# Mutations at the interface between a nanobody and a RelE/StbE toxin

## Starting design

The starting design was a 118-residue nanobody modelled against a bacterial type II toxin-antitoxin mRNA interferase toxin of the RelE/StbE family. All structures and outcomes were computed, with no laboratory measurement behind them.

Target sequence: MDKPCEVYASKRFERQLNKLPRYIQSSIQAWVASVEEEGVRKVRLLKGYHDEPLRGKRRGERSVRLSRAYRLFYTEDEHESFLIIRILEVNKHDY

Starting nanobody: QVKLEESGGGLVQAGGSLRLSCAASGRSIVFYDMGWFRQTPGKERELVAAIGSILGNTHYADSVKGRFTISRDNAKSTVYLQMNSLKPEDTAVYYCAAIRKTLGEEYWGPGTQVTVSS

Modelled complex:
Amino acid sequence: MDKPCEVYASKRFERQLNKLPRYIQSSIQAWVASVEEEGVRKVRLLKGYHDEPLRGKRRGERSVRLSRAYRLFYTEDEHESFLIIRILEVNKHDY
Amino acid sequence: QVKLEESGGGLVQAGGSLRLSCAASGRSIVFYDMGWFRQTPGKERELVAAIGSILGNTHYADSVKGRFTISRDNAKSTVYLQMNSLKPEDTAVYYCAAIRKTLGEEYWGPGTQVTVSS
């Protein structure tokens, strides 16, 4: 059985949120809800998200595609009976 | 855990205005649906206004539509209820709530008294 996930926001993400387009805010809401309801491991199976581990300077982080232009970056940490999912930032990709 | 504390209540004449604040501490409220509820003695607590977490969609009880406005400032971890054109029927203890249904979390403040005199 998948461990329950609790999603948290970094201060950087909090400052970004109101500046993001509404459709990106909607995508974030959907992703957060799915992660908390279904678990991050199941949500990773959804092809549209393109959830990938990062390397180099961002090793230990993962990215999720919210749209053609926007990616969400997060970490996963295991804690006893649940997973802590911390959203680090949302960045606009070059398109 | 989220700790909520309301302020801004008090005595006001009918037709007047008050602005309630709900300060949150302990955890960021960015992912919480926030709401204002009110209760008079002997009655159940009723929803007054709600505002969604990320998209900030609002909902109001019919009795307060057009008079009350809910808003949130995530950077200050605060939720507001602007109450205009107050009526004696608005007299109640007003409670702030933070709700995160996906986690089964529900937090409440201790409440602030609003009294509207005729």
């Amino acid at each position: 059985m998948d461990k329950p996930c609790e999603v948290y926001a970094s201060k950087r993400f909090e400052r970004q949120l109101n500046k993001l387009p509404r459709y990106i805010q909607s995508s974030i809401q959907a992703w957060v809800a799915s992660v908390e309801e279904e678990g991050v491991r199941k949500v990773r199976l959804l092809k549209g998200y393109h959830d990938e581990p990062l390397r180099g300077k961002r090793r230990g982080e993962r990215s999720v595609r919210l749209s053609r232009a926007y990616r969400l970056f997060y970490t996963e940490d295991e804690h006893e009976s649940f997973l802590i999912i911390r959203i680090l930032e949302v960045n606009k990709h070059d398109y | 855990q989220v700790k909520l504390e309301e302020s801004g209540g008090g005595l006001v004449q009918a037709g007047g205005s008050l602005r309630l604040s709900c300060a949150a501490s302990g955890r960021s409220i960015v992912f919480y649906d926030m709401g204002w509820f009110r209760q008079t003695p002997g009655k159940e607590r009723e929803l007054v206004a709600a505002i969604g977490s990320i998209l900030g969609n609002t909902h109001y009880a019919d009795s307060v539509k057009g008079r009350f406005t809910i808003s949130r400032d995530n950077a200050k971890s605060t939720v507001y209820l602007q109450m205009n054109s107050l009526k004696p029927e608005d007299t109640a203890v007003y409670y702030c709530a933070a709700i995160r249904k996906t986690l089964g979390e529900e937090y409440w403040g201790p409440g602030t008294q609003v009294t509207v005199s005729s």

Numbering runs sequentially along each chain, not by an antibody scheme. Residues belong to the nanobody unless marked as the target's.

CDR1 lay across a strand and adjoining helix near the target's N-terminus, CDR2 rested on the helical surface around target Q25, and CDR3 reached the acidic target residues E6, E36 and E37. Each design was made from, and compared with, the best so far, called the baseline.

## Design 1: S53Q + L103V

S53 in CDR2 grazed target Q29, and L103 in CDR3 packed against target E6 and E36. The variant was predicted to bind less tightly than the baseline. Q53 made only glancing contacts, and V103 merely brushed target C5, suggesting that valine was too short to reach the glutamates.

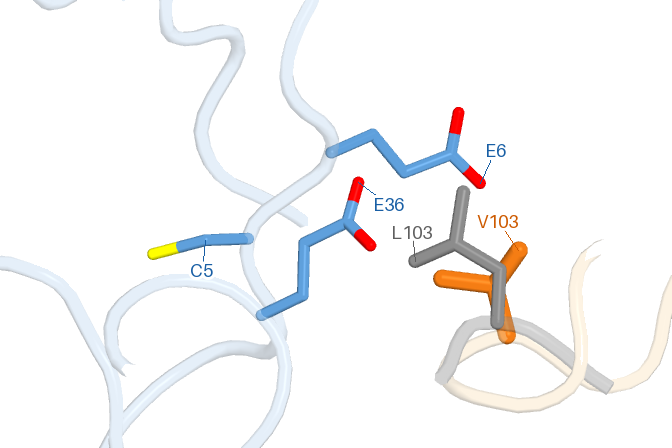
L103V near target C5, E6 and E36, with the old side chain gray, the new one orange and target residues blue. The close-ups each come from a single predicted structure, whose polar contacts are dashed; some don't hold up in repeat predictions, and the text doesn't count them.

## Design 2: V30Y + T102Y

V30 in CDR1 rested against target E14, while T102 in CDR3 hydrogen-bonded to target E36 and touched E37. Predicted binding fell far behind the baseline's. No reliable pose emerged, so crowding by either ring remained conjecture.

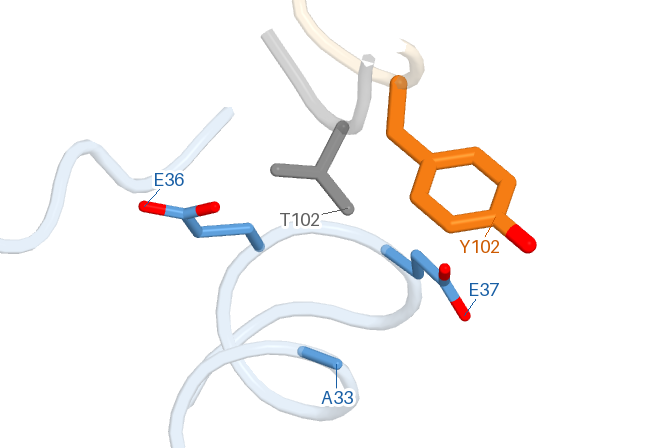
T102Y, overlaid on the earlier pose, with target A33, E36 and E37.

## Design 3: T102H + L103K

Both original residues contacted target E36. The computation gave weaker binding. H102 kept the hydrogen bond, and K103 bonded to the backbone of target C5, but packing on target E6 and E37 disappeared, possibly outweighing that gain.

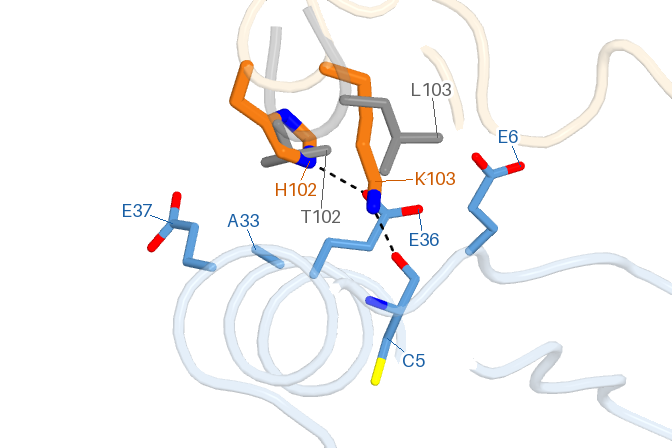
T102H and L103K with target C5, E6, E36 and E37.

## Design 4: R100Y + T102R

R100, near T102 in CDR3, bonded to the backbone of target V7 and formed a salt bridge with target E36. Predicted binding went down. R102 bridged to target E36 and E37, and Y100 hydrogen-bonded to E36, but the backbone bond and L103's packing were lost. The new charge pairs apparently did not compensate.

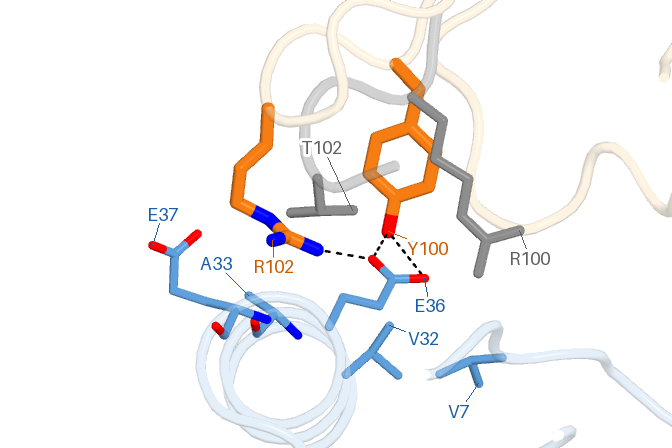
R100Y and T102R with target V7, E36 and E37.

## Design 5: S28D + L55D

S28 in CDR1 hydrogen-bonded to target E14. L55 in CDR2 made a backbone hydrogen bond to target R22 and packed along target R22, Q25, S26 and Q29. The variant was predicted to bind far less tightly. D28 placed a negative charge beside target E14, and D55 retained only the backbone bond, so repulsion and lost packing probably both contributed.

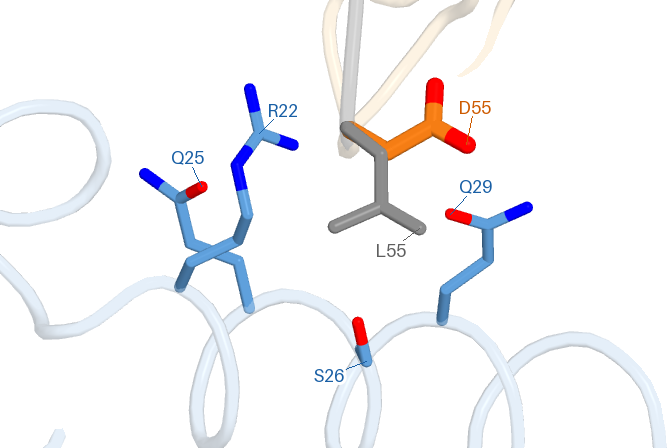
L55D with target R22, Q25, S26 and Q29.

## Design 6: F31N + I54L

F31 in CDR1 sat among target V7, Y8, A9, F13, V32 and I87, and I54 in CDR2 contacted target L17, Q25, I28 and Q29. Modelled binding trailed the baseline's by a wide margin, with no dependable pose. A small polar asparagine would be expected to suit F31's hydrophobic pocket poorly.

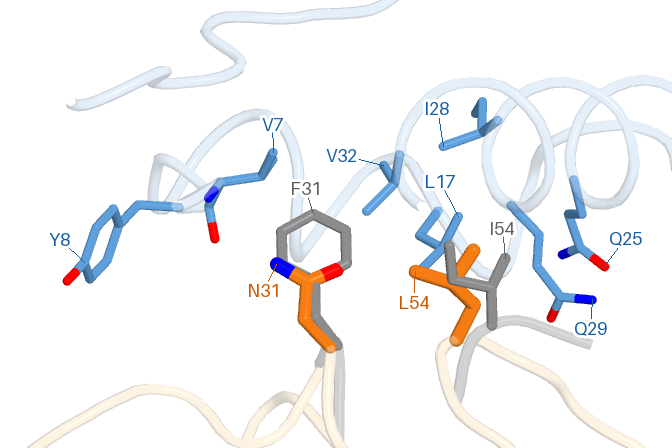
F31N and I54L, overlaid on the earlier pose, with target V7, Y8, L17, Q25 and V32.

## Design 7: T102R + L103Y

T102 touched target E36 and E37, and L103 touched target E6 and E36. The computation gave tighter binding, and this design became the baseline. R102 formed a salt bridge with target E36. Y103 packed on target E6, Y8 and E36 and hydrogen-bonded to E36 and the V7 backbone, plausibly because tyrosine combines a broad ring with a hydroxyl. Elsewhere, V30 reached target L17, and framework residues N74 and S77 bonded to target N18 and E14, respectively.

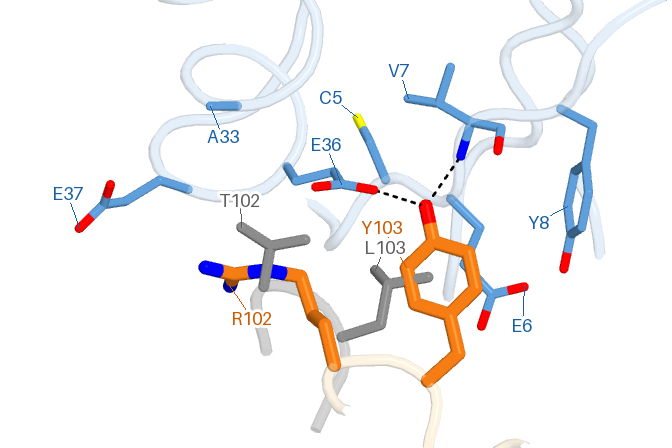
T102R and L103Y with target E6, V7, Y8 and E36.

## Design 8: R100K + Y103L

R100 and Y103 each bonded to target E36 and the V7 backbone. Predicted binding dropped. K100 kept a salt bridge and L103 still touched target E36, but both bonds to V7 and both framework bonds vanished. Positive charge alone seemed insufficient here.

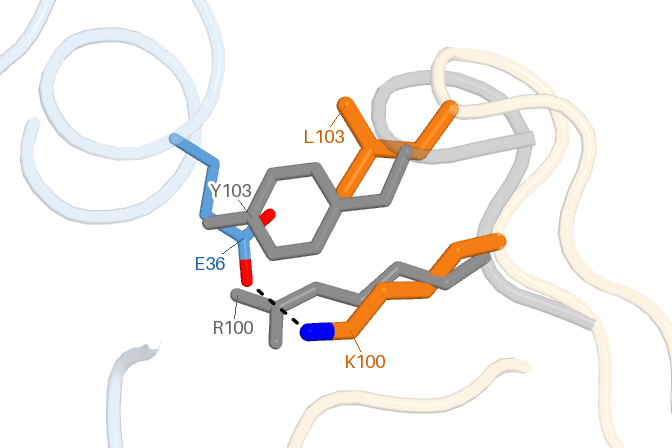
R100K and Y103L with target E36, the old binder overlaid on the new pose.

## Design 9: I54S + R100I

I54 packed against target L17, Q25 and Q29, while R100 linked target V7 and E36. The variant was predicted to bind much less tightly and could not be placed with confidence. Serine offers little hydrophobic surface and isoleucine no charge, so either mutation could have been responsible.

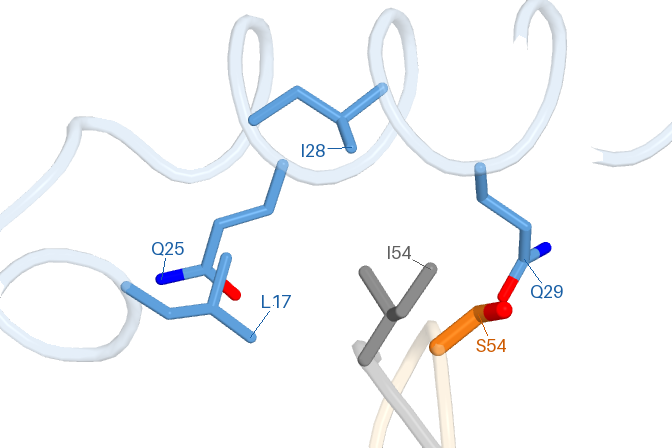
I54S, overlaid on the earlier pose, with target L17, Q25, I28 and Q29.

## Design 10: V30I + Y103F

V30 touched target F13 and L17, and Y103 bonded to target V7 and E36. Computed binding lagged far behind the baseline's. I30 packed on target E14 and L17, F103 touched only target E6, and the framework bonds disappeared. This pointed to the missing hydroxyl, although V30I may have contributed.

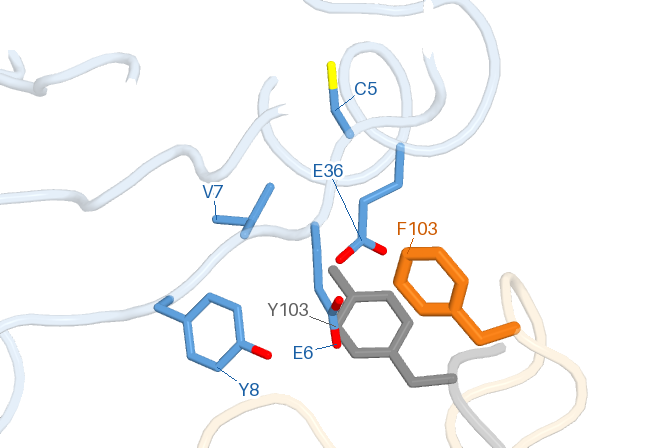
Y103F with target E6, V7, Y8 and E36.

## Design 11: I54V + L55T

These CDR2 residues together covered target L17, R22, Q25, S26 and Q29. The computation gave essentially unaltered binding, and the baseline was kept. V54 preserved isoleucine's contacts. T55 lost target R22 and S26 but hydrogen-bonded to Q29, perhaps offsetting the lost packing.

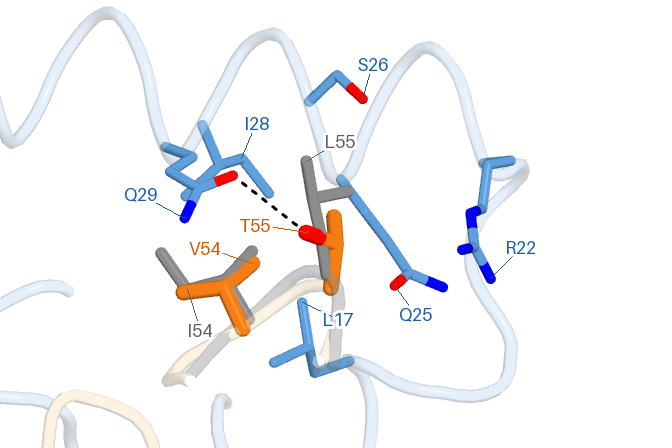
I54V and L55T with target L17, R22, Q25 and Q29.

## Design 12: S28H + F31I

S28 bonded to target E14, and F31 filled the hydrophobic pocket. Predicted binding fell sharply, and no trustworthy pose was found. Histidine may have crowded its site, or isoleucine underfilled the pocket.

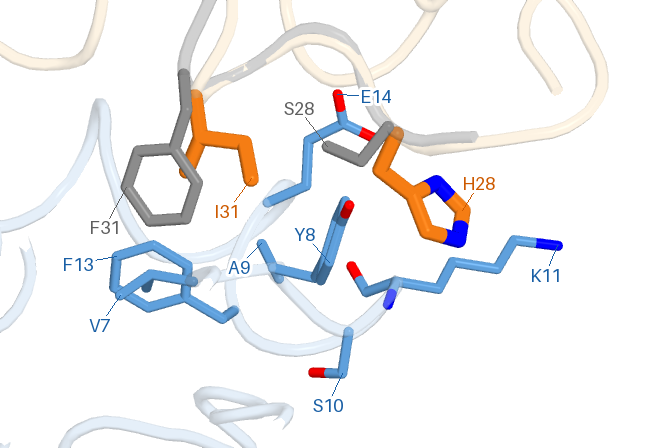
S28H and F31I with target V7, Y8, F13 and E14.

## Design 13: Y103L + E105R

Y103 bonded to target V7 and E36, whereas E105 in CDR3 only skimmed target Y8. The variant was predicted to bind less tightly. R105 gained a salt bridge with target E6, but L103 could not make tyrosine's hydrogen bonds. As in design 8, the framework bonds also went, implicating the shared Y103L.

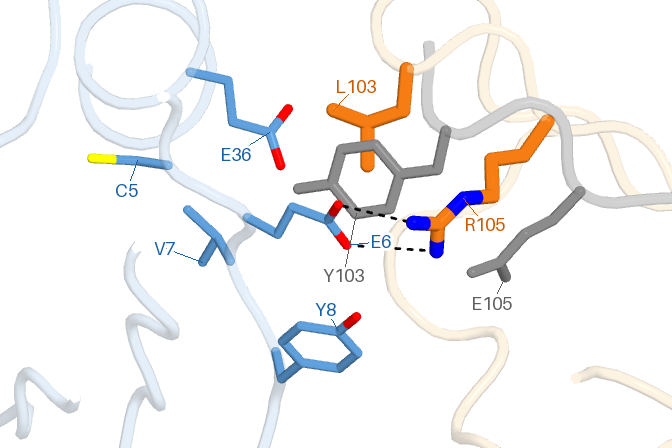
Y103L and E105R with target E6, V7, Y8 and E36.

## Design 14: I29S + Y103A

I29 in CDR1 brushed target E14, while Y103 spanned target E6, V7, Y8 and E36. Modelled binding fell well short of the baseline's. Neither new residue held a steady contact, and R102's salt bridge and S77's bond were lost. Removing the ring probably loosened CDR3.

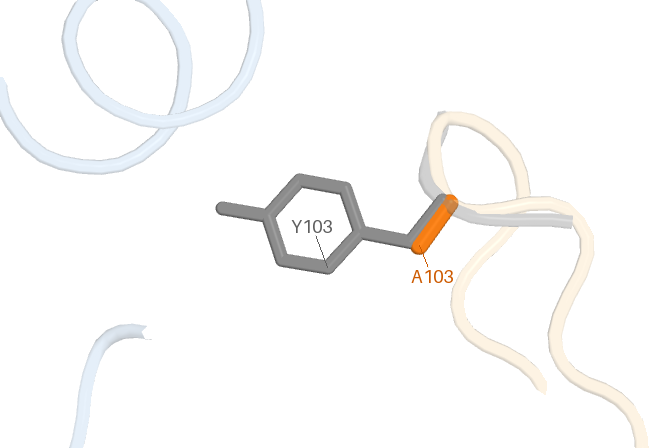
Y103A, with the old binder overlaid on the new pose and no target residues drawn.

## Design 15: S28L + R100Y

S28 bonded to target E14, and R100 to target V7 and E36. The computation gave much weaker binding and no credible pose. Leucine cannot replace serine's side-chain hydrogen bond, nor tyrosine arginine's salt bridge, so both losses may have mattered.

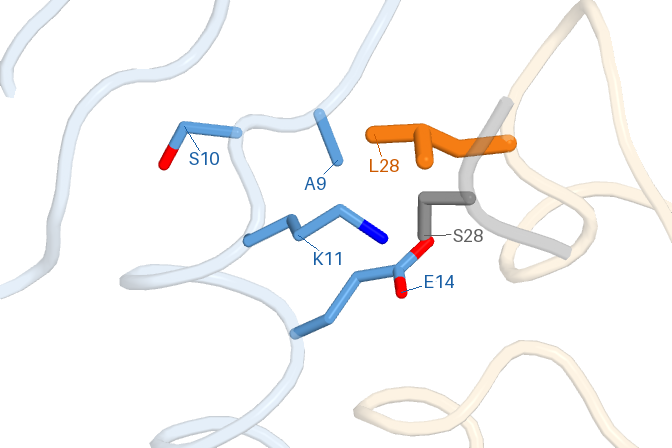
S28L with target A9, S10, K11 and E14.

## Design 16: F31V + L55A

F31 occupied the pocket, and L55 lay along the helix bearing target Q25. Predicted binding declined. V31 reached only target Y8, A55 kept only its backbone bond to target R22, and R102's salt bridge was lost. The smaller side chains likely left too little packing.

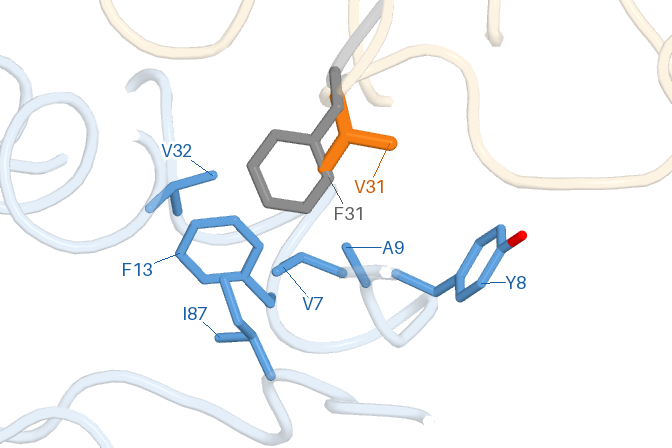
F31V with target V7, Y8, A9, F13, V32 and I87.

## Design 17: S28T + G52E

S28 bonded to target E14, while G52 in CDR2 had no persistent target contact. The variant was predicted to bind more tightly and became the baseline. T28 bonded to the backbone of target A9 and packed on target K11 and E14, and I29 and V30 gained contacts with E14. Threonine's extra methyl may have seated CDR1 better. E52 made no steady contact, though an indirect effect could not be excluded.

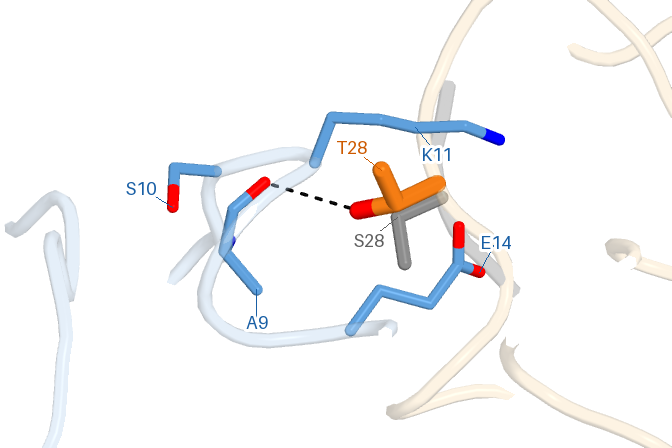
S28T with target A9, S10, K11 and E14.

## Design 18: I29V + G104N

I29 made a backbone hydrogen bond to target E14, and G104 in CDR3 had no lasting target contact. Computed binding surpassed that of the baseline, which this design replaced. V29 only grazed target E14 and N104 made no steady contact, so the contacts did not explain the gain.

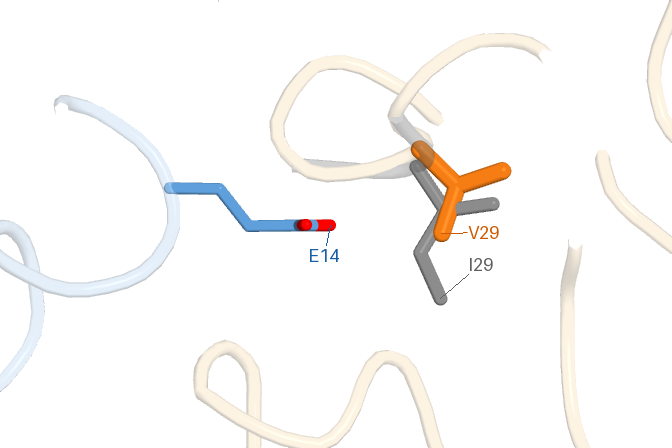
I29V with target E14.

## Design 19: G26D + L55W

G26 in CDR1 lightly touched target K11, and L55 lay against target R22, Q25 and Q29. The computation gave far weaker binding, without a reliable pose. Tryptophan may have been too bulky, or losing glycine may have strained CDR1.

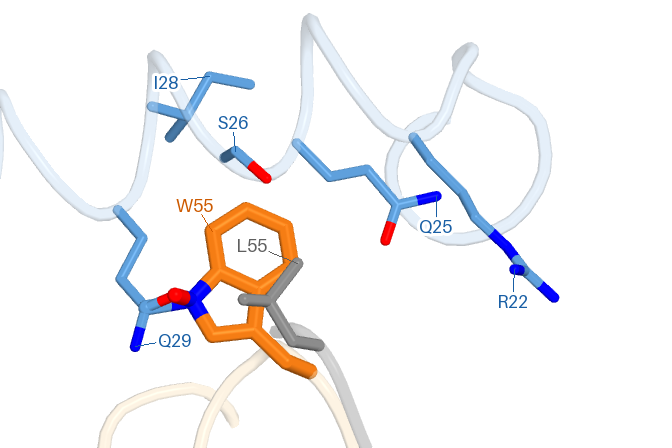
L55W with target R22, Q25, S26 and Q29.

## Final design

Design 18 was the best overall, carrying S28T + I29V + G52E + T102R + L103Y + G104N. It was predicted to bind far more tightly than the starting design, with a confidently modelled interface.

Final nanobody: QVKLEESGGGLVQAGGSLRLSCAASGRTVVFYDMGWFRQTPGKERELVAAIESILGNTHYADSVKGRFTISRDNAKSTVYLQMNSLKPEDTAVYYCAAIRKRYNEEYWGPGTQVTVSS

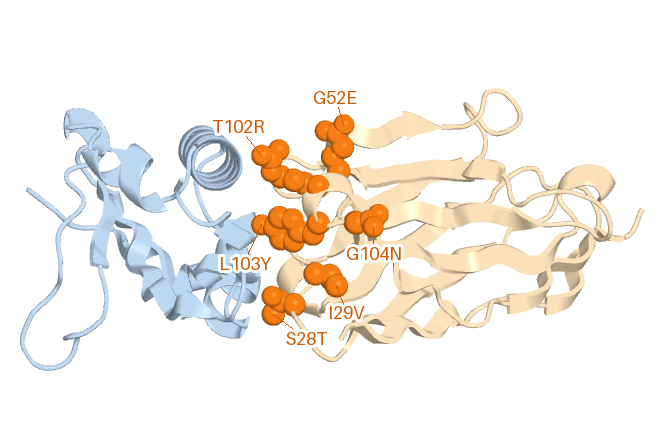
The final complex, with the target pale blue, the binder pale orange and side chains that differ from the start as orange spheres.

## What the predictions favored

Because mutations came in pairs, these preferences are inferences. In CDR1, the predictions favored phenylalanine at 31 in the hydrophobic pocket, valine at 30, and a small hydroxyl-bearing residue at 28, with threonine in the best design. In CDR2, they favored branched aliphatic side chains at 54 and 55, although valine and threonine were tolerated together.

In CDR3, they favored R100 and Y103, each linking target E36 to the V7 backbone, with R102 alongside. Framework bonds from N74 and S77 to target N18 and E14 accompanied this arrangement.

The predictions argued against shrinking F31, replacing R100 or Y103, placing an acidic or bulky residue at 28, and putting aspartate or tryptophan at 55. New salt bridges did not make up for lost packing and backbone hydrogen bonds.